# Side-chain swaps in a minibinder against the zebrafish CCM2 PID domain

The target is the PID domain of the cerebral cavernous malformations protein 2 homolog from Danio rerio.

Target sequence: LNDYIEKEVKYLGQLTSVPGYLNPSSRTEVLQLIDNARKSHQLAGQLTSEQDAVVSLSAYNVKLVWRDGEDIILRVPIHDIAAVSYIRDDSLHLVVLKTAQEPGGSPCHSTEMSKSPTLSSLSESGAVLVEVCCLLVLAVDNKAAAEELCLLLSQVFQIVYTESTIDFLDRAIFDGATTPTRHLSIYS

Starting minibinder: HDPLIEDEDGNEDHIVVDGLKVRQWKHRQEAAALFRDFLRAWREGDRRSADMYWRLLLALRDLAALDGVHFSPERLRALDAYERERNQ

Predicted complex (target, then binder):
């Protein structure tokens, strides 16, 4: 789990306060957001060496570091990543990560089932709050590089989710070993 | 082609890996493995192992349901049948 893979990318930027219901499978919706953000300079409009970065992927997080100077741009825990998308826009090969906006917050999954917890959240004024997420926008050299990142994240998701399930099952057995009726009455 | 990587609308220029769908797939694989072990232990009279697998399956049932994965009626009936047998 301490092993990691590094890939050279260009970092275009991060969009914040994106509606959590954004469907990463909607090419049109995602590209519209990215195009608007590039025009308003929220994302890089040109891809020069100033955008050069290294993404490091491990079972713990995705870490993004500037190639020049090696300052850390951001670190996102795998549990905070809801999805990764490859989208080709003409000659541009984009890799977009949908992530939680707050550390440890809801990853804002694309299915309707992921919306239930957000609808129960109310402000002190009683207004229903729509959960928000971030989009982390990268560019890679070609489709093969994008496919490799998607494959790696799929594998990392599987590792992380398996470990989380094992931890949950272990706690259910140990916590319920002396009180099995509680588990049966709650979940049976 | 990785079954957990979606090629949206057959468009090779748009690929998605959805974390929820990965969790759902994992739940299904884990349930299949645990049920196989559970049914084997039950059939062979290994009560200690069958009890352990049964408890794990009850927990997995509830966890998977949070992600929209539900056990088949046949599997639910098997869990209930074991519970009745162990209570005799």
């Amino acid at each position: 789990l301490n092993d990691y893979i590094e890939k050279e990318v260009k970092y275009l930027g991060q969009l914040t306060s994106v509606p959590g219901y954004l469907n990463p499978s909607s090419r049109t919706e995602v590209l519209q957001l990215i195009d608007n953000a590039r025009k308003s300079h929220q994302l890089a409009g040109q891809l020069t060496s100033e955008q050069d970065a290294v993404v490091s992927l491990s079972a713990y997080n995705v870490k993004l570091v500037w190639r020049d100077g090696e300052d850390i741009i951001l670190r996102v825990p795998i549990h905070d990543i809801a999805a990764v998308s490859y989208i080709r826009d003409d000659s541009l090969h984009l890799v977009v990560l949908k992530t939680a906006q707050e550390p440890g917050g809801s990853p804002c999954h694309s299915t309707e089932m992921s919306k239930s917890p957000t609808l129960s959240s109310l402000s002190e004024s009683g207004a229903v709050l729509v959960e928000v997420c971030c989009l982390l926008v990268l560019a890679v050299d070609n489709k093969a590089a994008a496919e490799e990142l998607c494959l790696l994240l799929s594998q990392v998701f599987q590792i992380v989710y398996t470990e989380s399930t094992i931890d949950f099952l272990d706690r259910a057995i140990f916590d319920g070993a002396t009180t099995p009726t509680r588990h049966l009455s709650i979940y049976s | 082609h990785d079954p957990l990587i979606e090629d949206e609308d057959g468009n090779e220029d748009h690929i998605v890996v959805d974390g929820l769908k990965v969790r759902q797939w994992k739940h299904r694989q884990e349930a299949a493995a645990l049920f196989r072990d559970f049914l084997r232990a039950w059939r062979e009279g290994d009560r200690r192992s069958a009890d352990m697998y049964w408890r794990l399956l009850l927990a997995l049932r509830d966890l998977a349901a949070l992600d929209g994965v539900h056990f088949s009626p046949e599997r639910l009936r098997a869990l209930d049948a074991y519970e009745r047998e162990r209570n005799q």

All structures and binding outcomes described here are computed predictions, not measurements.

## 1. R61N

R61, in the binder's second helix, has no lasting contact with the target. With asparagine there, the variant ranks level with the starting design, which remains the reference, meaning the best design so far. N61 finds no partner either, which probably explains why its lost charge matters little.

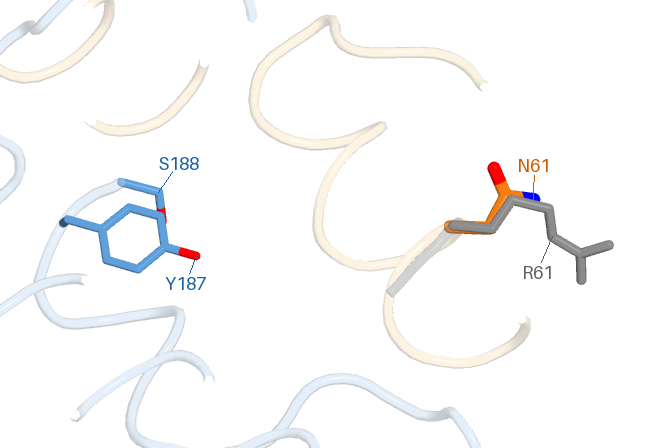
R61N near target Y187 and S188, with the old side chain in gray, the new one in orange and target residues in blue. The close-ups each come from a single predicted structure, whose polar contacts are dashed; the text goes by what most predictions agree on, which may be fewer bonds.

## 2. G19Q/V22F/D67M

In the binder's first helix, G19 makes a backbone hydrogen bond with target A82, and V22 rests against target F157, Q158 and Y161. Binder D67 has no regular partner. Predicted affinity is far lower after these swaps.

The binder shifts: Q19 reaches target F157 and the I81 backbone, F22 loses target Y161, and M67 touches that tyrosine instead. Extra bulk at 19 or 22 may displace the helix, but neither swap is tested alone.

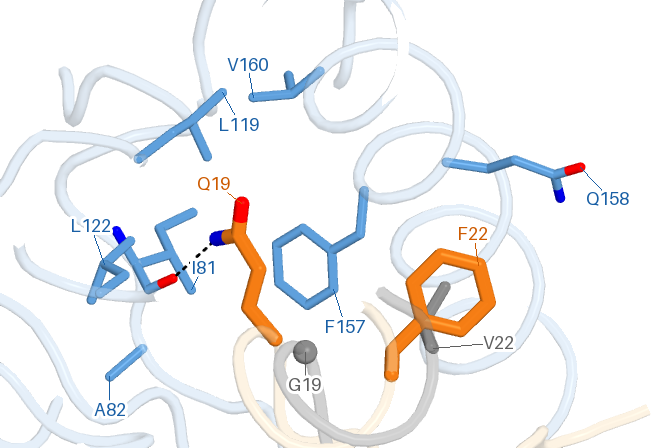
G19Q and V22F beside target I81, A82, F157 and Q158.

## 3. E30I

Binder E30, farther along the first helix, lies against target T165. Isoleucine ranks better, and this variant becomes the reference. I30 touches the same threonine, so the gain likely comes from chemistry: a nonpolar side chain suits threonine's methyl group and avoids the cost of partly shielding a carboxylate from water.

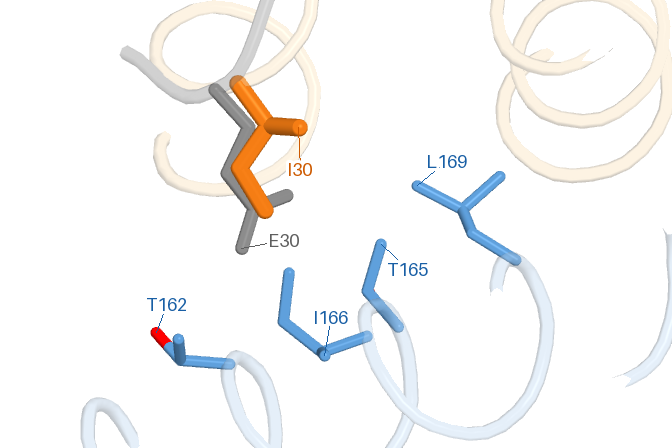
E30I with target T162, T165, I166 and L169.

## 4. W54D

W54, in the binder's second helix, does not consistently touch the target. Swapping it for aspartate has a neutral predicted effect. D54 is equally unengaged, suggesting that even a drastic change in chemistry counts for little outside the interface.

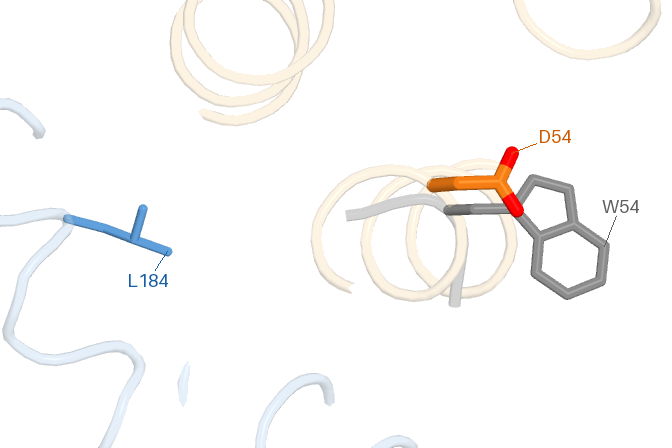
W54D near target L184.

## 5. I15F/E83Q

I15, on the binder's strand, pairs its backbone with target Y86 and leans on Y86 and E147. E83, in the binder's third helix, has no stable contact. The ranking is essentially unchanged. F15 keeps the pairing and also reaches target C150, while Q83 stays free. The site appears to accept a ring without rewarding it.

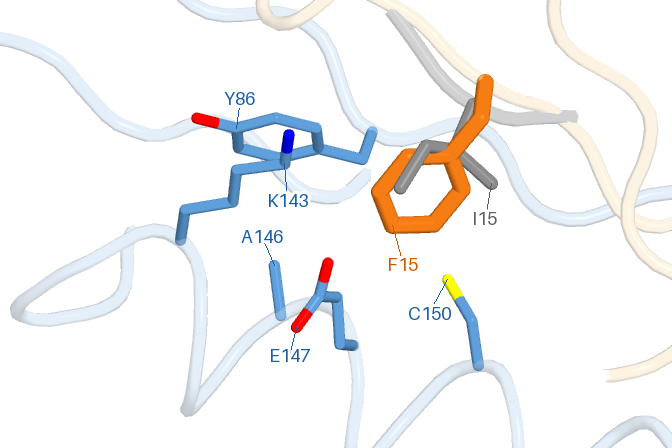
I15F among target Y86, K143, E147 and C150.

## 6. I15L/G19A/W25P

Binder I15 and G19 make backbone hydrogen bonds with target Y86 and A82, respectively, and binder W25 touches target Q158. This combination ranks far worse, and the binder cannot be placed reliably, so there are no new contacts to interpret. Proline is the natural suspect, since it lacks the amide hydrogen needed within a helix, though this variant cannot separate the swaps.

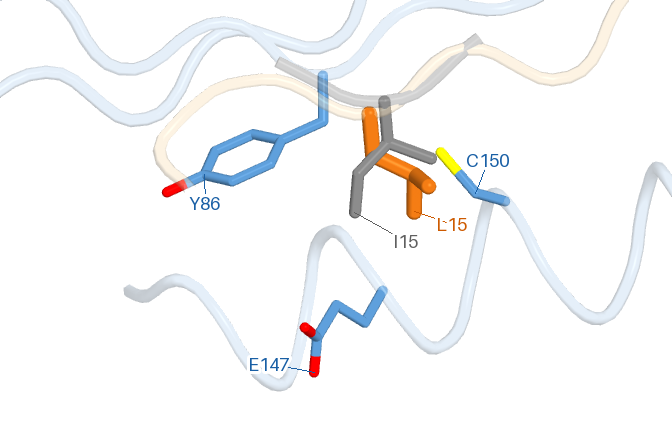
I15L with target Y86, E147 and C150.

## 7. D13Q/L56I

D13, just before the binder's strand, lies against target R88 and pairs with its backbone. L56, in the binder's second helix, meets target I173. The predicted effect is strongly negative, with no trustworthy bound arrangement. Removing a negative charge beside the arginine could hurt, as could putting a β-branched residue in the helix, but the contacts cannot settle it.

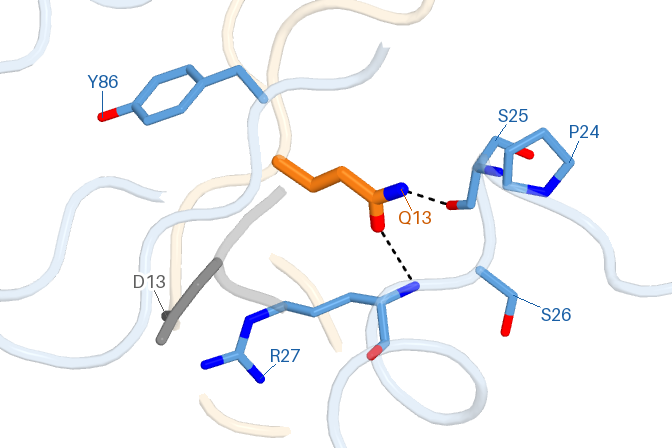
D13Q near target P24, S25, R27 and Y86, with the old binder superimposed on the new pose.

## 8. E8P/G19A

In the reference, binder loop residue E8 has no persistent partner, and G19 offers only its backbone bond to target A82. Predicted affinity is higher, and both swaps join E30I in the reference.

P8 now rests on target S25. A19 keeps the backbone bond and nestles against target A82, F157 and Y161. Its methyl group plausibly fills a small gap, while proline may steady the loop; either could supply the gain. G19A now looks less likely to have caused the loss in variant 6.

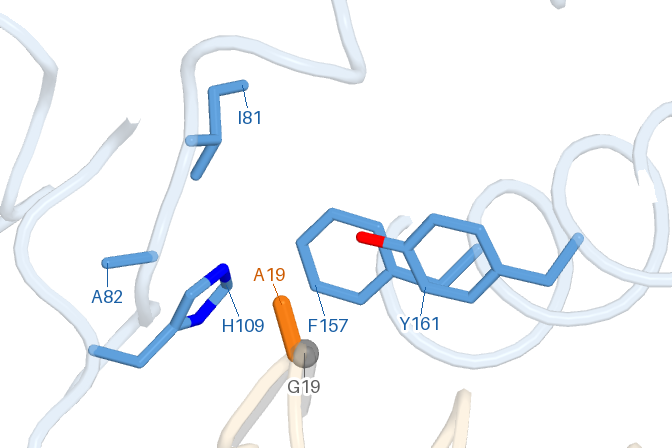
G19A among target I81, A82, F157 and Y161.

## 9. V16W/A19N/L56V

Binder V16 touches target P24, A19 sits among target A82, F157 and Y161, and binder L56 contacts target L169 and I173. The variant ranks far worse than the reference.

W16 adds target S25 and T111, and V56 keeps leucine's partners. N19 bonds to the target's I81 backbone, but both it and binder V22 lose target Y161. The resemblance to Q19 in variant 2 suggests that an amide side chain fits poorly here, although the other swaps may contribute.

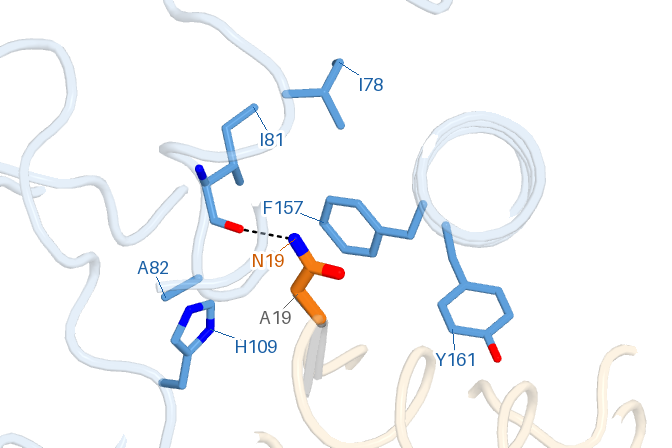
A19N beside target I81, A82, F157 and Y161.

## 10. I15L

Binder I15 now contacts target Y86, E147 and C150. Leucine alone leaves predicted affinity about the same and is not kept. L15 gives up target C150 but preserves the backbone pairing, which seems more important than the exact hydrophobic shape. This strengthens the case against W25P in variant 6.

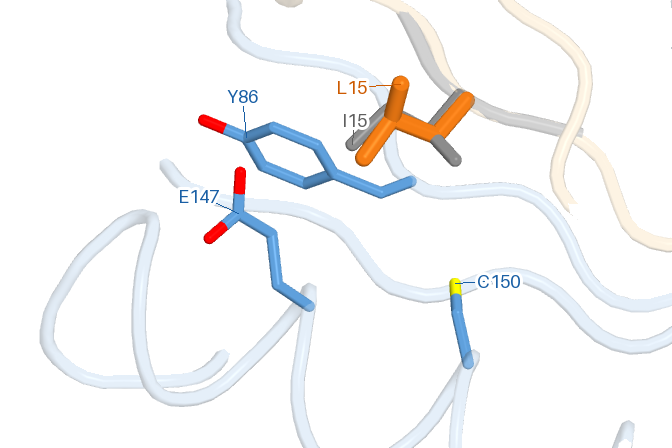
I15L next to target Y86, E147 and C150.

## 11. E12G/R23M

Binder E12 forms a salt bridge with target K143, and binder R23 lies along target Y161. Together the swaps make no appreciable difference to the ranking. G12 hydrogen-bonds to the lysine through its backbone, and M23 still meets the tyrosine, so each may be a roughly even trade.

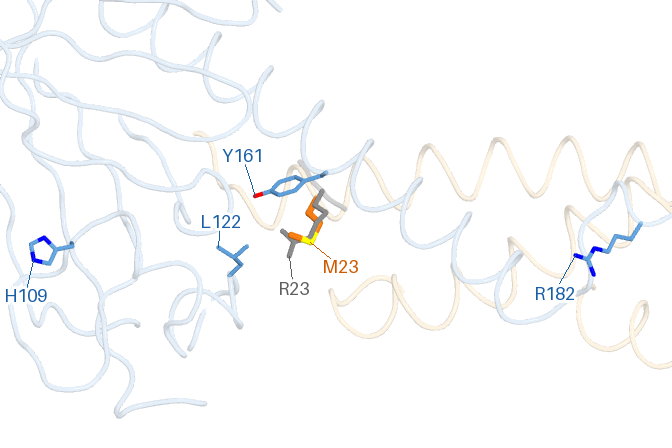
R23M with target H109, L122, Y161 and R182.

## 12. H14F/L20R

H14, on the binder's strand, hydrogen-bonds to the target's P24 backbone and touches its S25, S26, R27 and I87. Binder L20 contacts target H109 and T111. The predicted effect is neutral. F14 loses the hydrogen bond but covers the same surface, and R20 retains target H109. Filling the space at 14 may matter more than the polar bond.

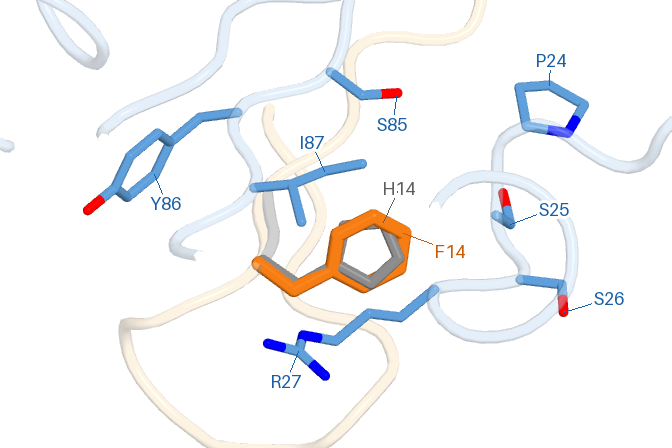
H14F against target P24, S25, S26, R27 and I87.

## 13. I15L/K26V/L56K

Binder I15 lies against target Y86, E147 and C150. Binder K26 touches target Q158 and Y161 and hydrogen-bonds to T162, while binder L56 meets target L169 and I173. This variant ranks better, so all three swaps are carried forward.

V26 makes nonpolar contact with target Y161 and T162. K56 keeps leucine's partners, presumably through its aliphatic stem, and adds a salt bridge to target D170. L15 again loses target C150. Because I15L alone is neutral, the gain probably comes from 26, 56 or both.

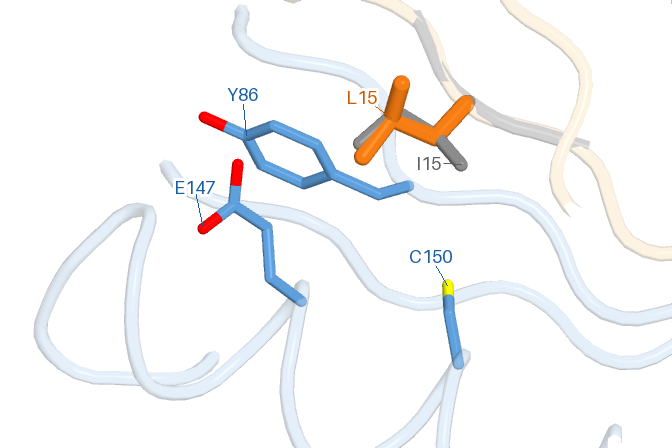
I15L alongside target Y86, E147 and C150.

## 14. A59K

A59, in the binder's second helix, only grazes target F168, L169 and A172. Predicted affinity holds steady with lysine. K59 settles against target A172, but binder K56 loses target L169, so the changes may cancel.

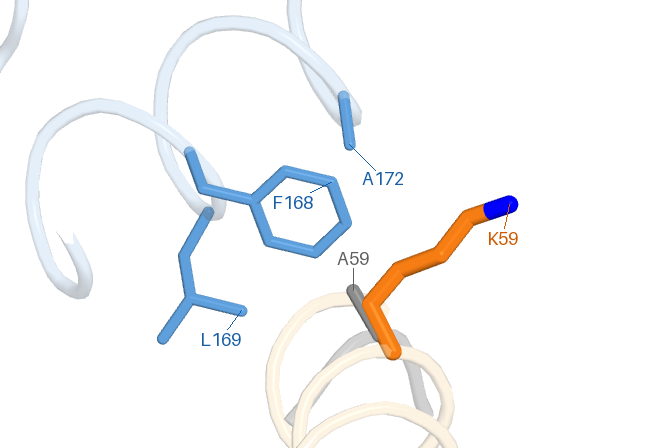
A59K facing target F168, L169 and A172.

## 15. L4I/D13E/H14L

Binder L4 touches target Q158, and D13 holds target R88 through backbone pairing and a salt bridge. Binder H14 sits between the target's P24–R27 segment and I87. The variant ranks alongside the reference.

I4 keeps its partner, and E13 retains R88 while adding a salt bridge to target R27. L14 loses the hydrogen bond to target P24 but covers much of the same surface. Preserved charge and packing probably explain the tolerance.

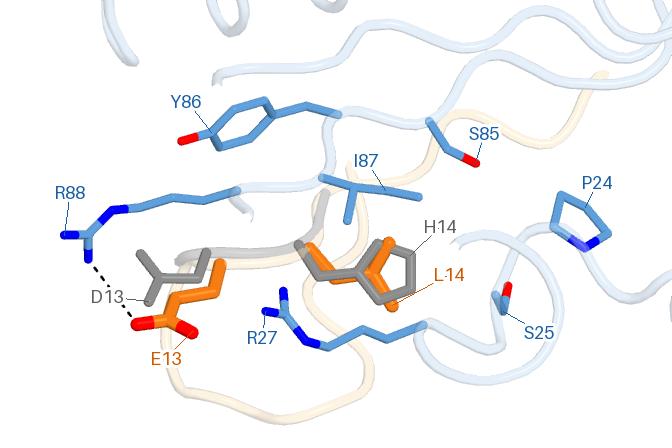
H14L and D13E with target P24, S25, R27, I87 and R88.

## 16. E12G/D18T

Binder E12 bridges to target K143 but also sits near the like-charged target E147. Binder D18 just brushes target A82 and A83. There is essentially no predicted effect. Glycine removes attraction and repulsion together, plausibly an even exchange, and its backbone bonds to K143. T18 remains as peripheral as the aspartate.

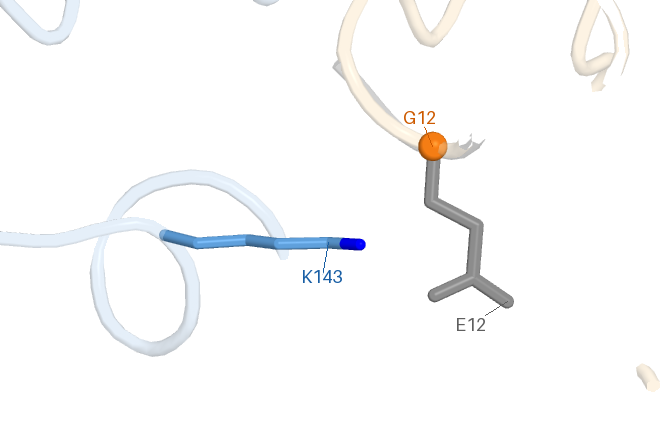
E12G beside target K143.

## 17. L63W

L63, in the binder's second helix, leans on target F168. Tryptophan leaves the ranking about where it was. W63 keeps F168, hydrogen-bonds to target T165 and reaches target P180, T181 and R182. That stretch near the chain's end may be too mobile to reward contact, but the contacts themselves do not explain the result.

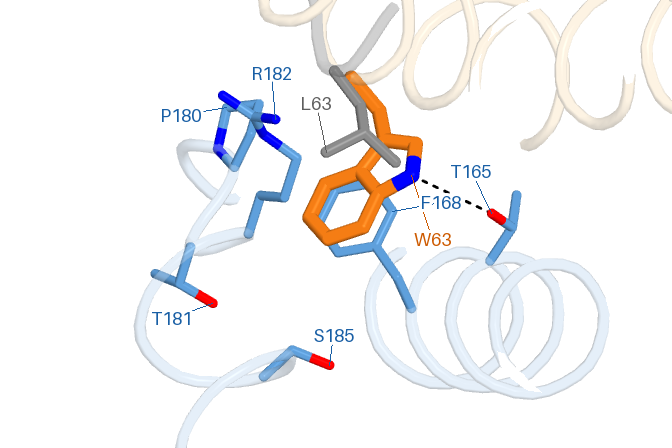
L63W with target T165, F168, P180, T181 and R182.

## 18. A33V

A33, in the binder's first helix, has no sustained contact with the target. Predicted affinity is much the same with valine. V33 also remains unengaged, so its added nonpolar surface probably has nothing to bury against.

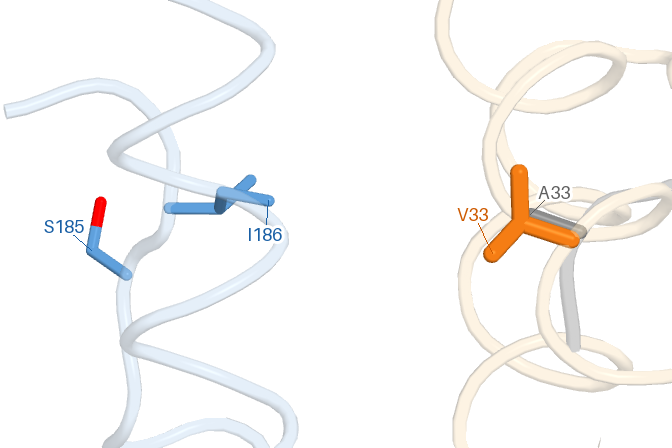
A33V near target S185 and I186.

## The final design

The best design is variant 13, which carries E8P/I15L/G19A/K26V/E30I/L56K. It ranks far better than the start, and its interface is predicted with confidence.

Final sequence: HDPLIEDPDGNEDHLVVDALKVRQWVHRQIAAALFRDFLRAWREGDRRSADMYWRKLLALRDLAALDGVHFSPERLRALDAYERERNQ

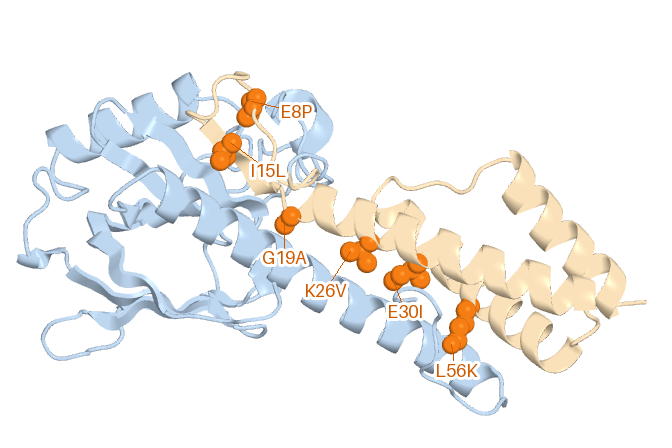
The final complex, with the target in pale blue, the binder in pale orange and side chains that differ from the start as orange spheres.

## What this target wants from a binder

The predictions favor a binder that extends the target's sheet, with binder positions 13, 15, 17 and 19 making backbone bonds to target R88, Y86, V84 and A82. Either acidic residue suits 13. Position 14 accepts histidine, phenylalanine or leucine, and 15 accepts isoleucine, leucine or phenylalanine. Binder V17, never varied, sits among target V84, C150, S154 and F157.

Against the target helix from F157 to T165, the favored designs present compact nonpolar side chains: alanine at 19, valine at 22 and 26, and isoleucine at 30. At binder position 56, lysine combines contact with target L169 and I173 with a charge complementary to D170. Proline at 8 suits the loop beside target S25. Of the swaps kept, only E30I shows a gain in isolation.

The predictions argue against glutamine or asparagine at 19, a large ring at 16 or 22, proline within the first helix, loss of the acid at 13, and β-branched residues at 56, although each warning rests on combined swaps. Changes outside the interface, or extra contacts with the target's C-terminal tail, bring no clear predicted benefit.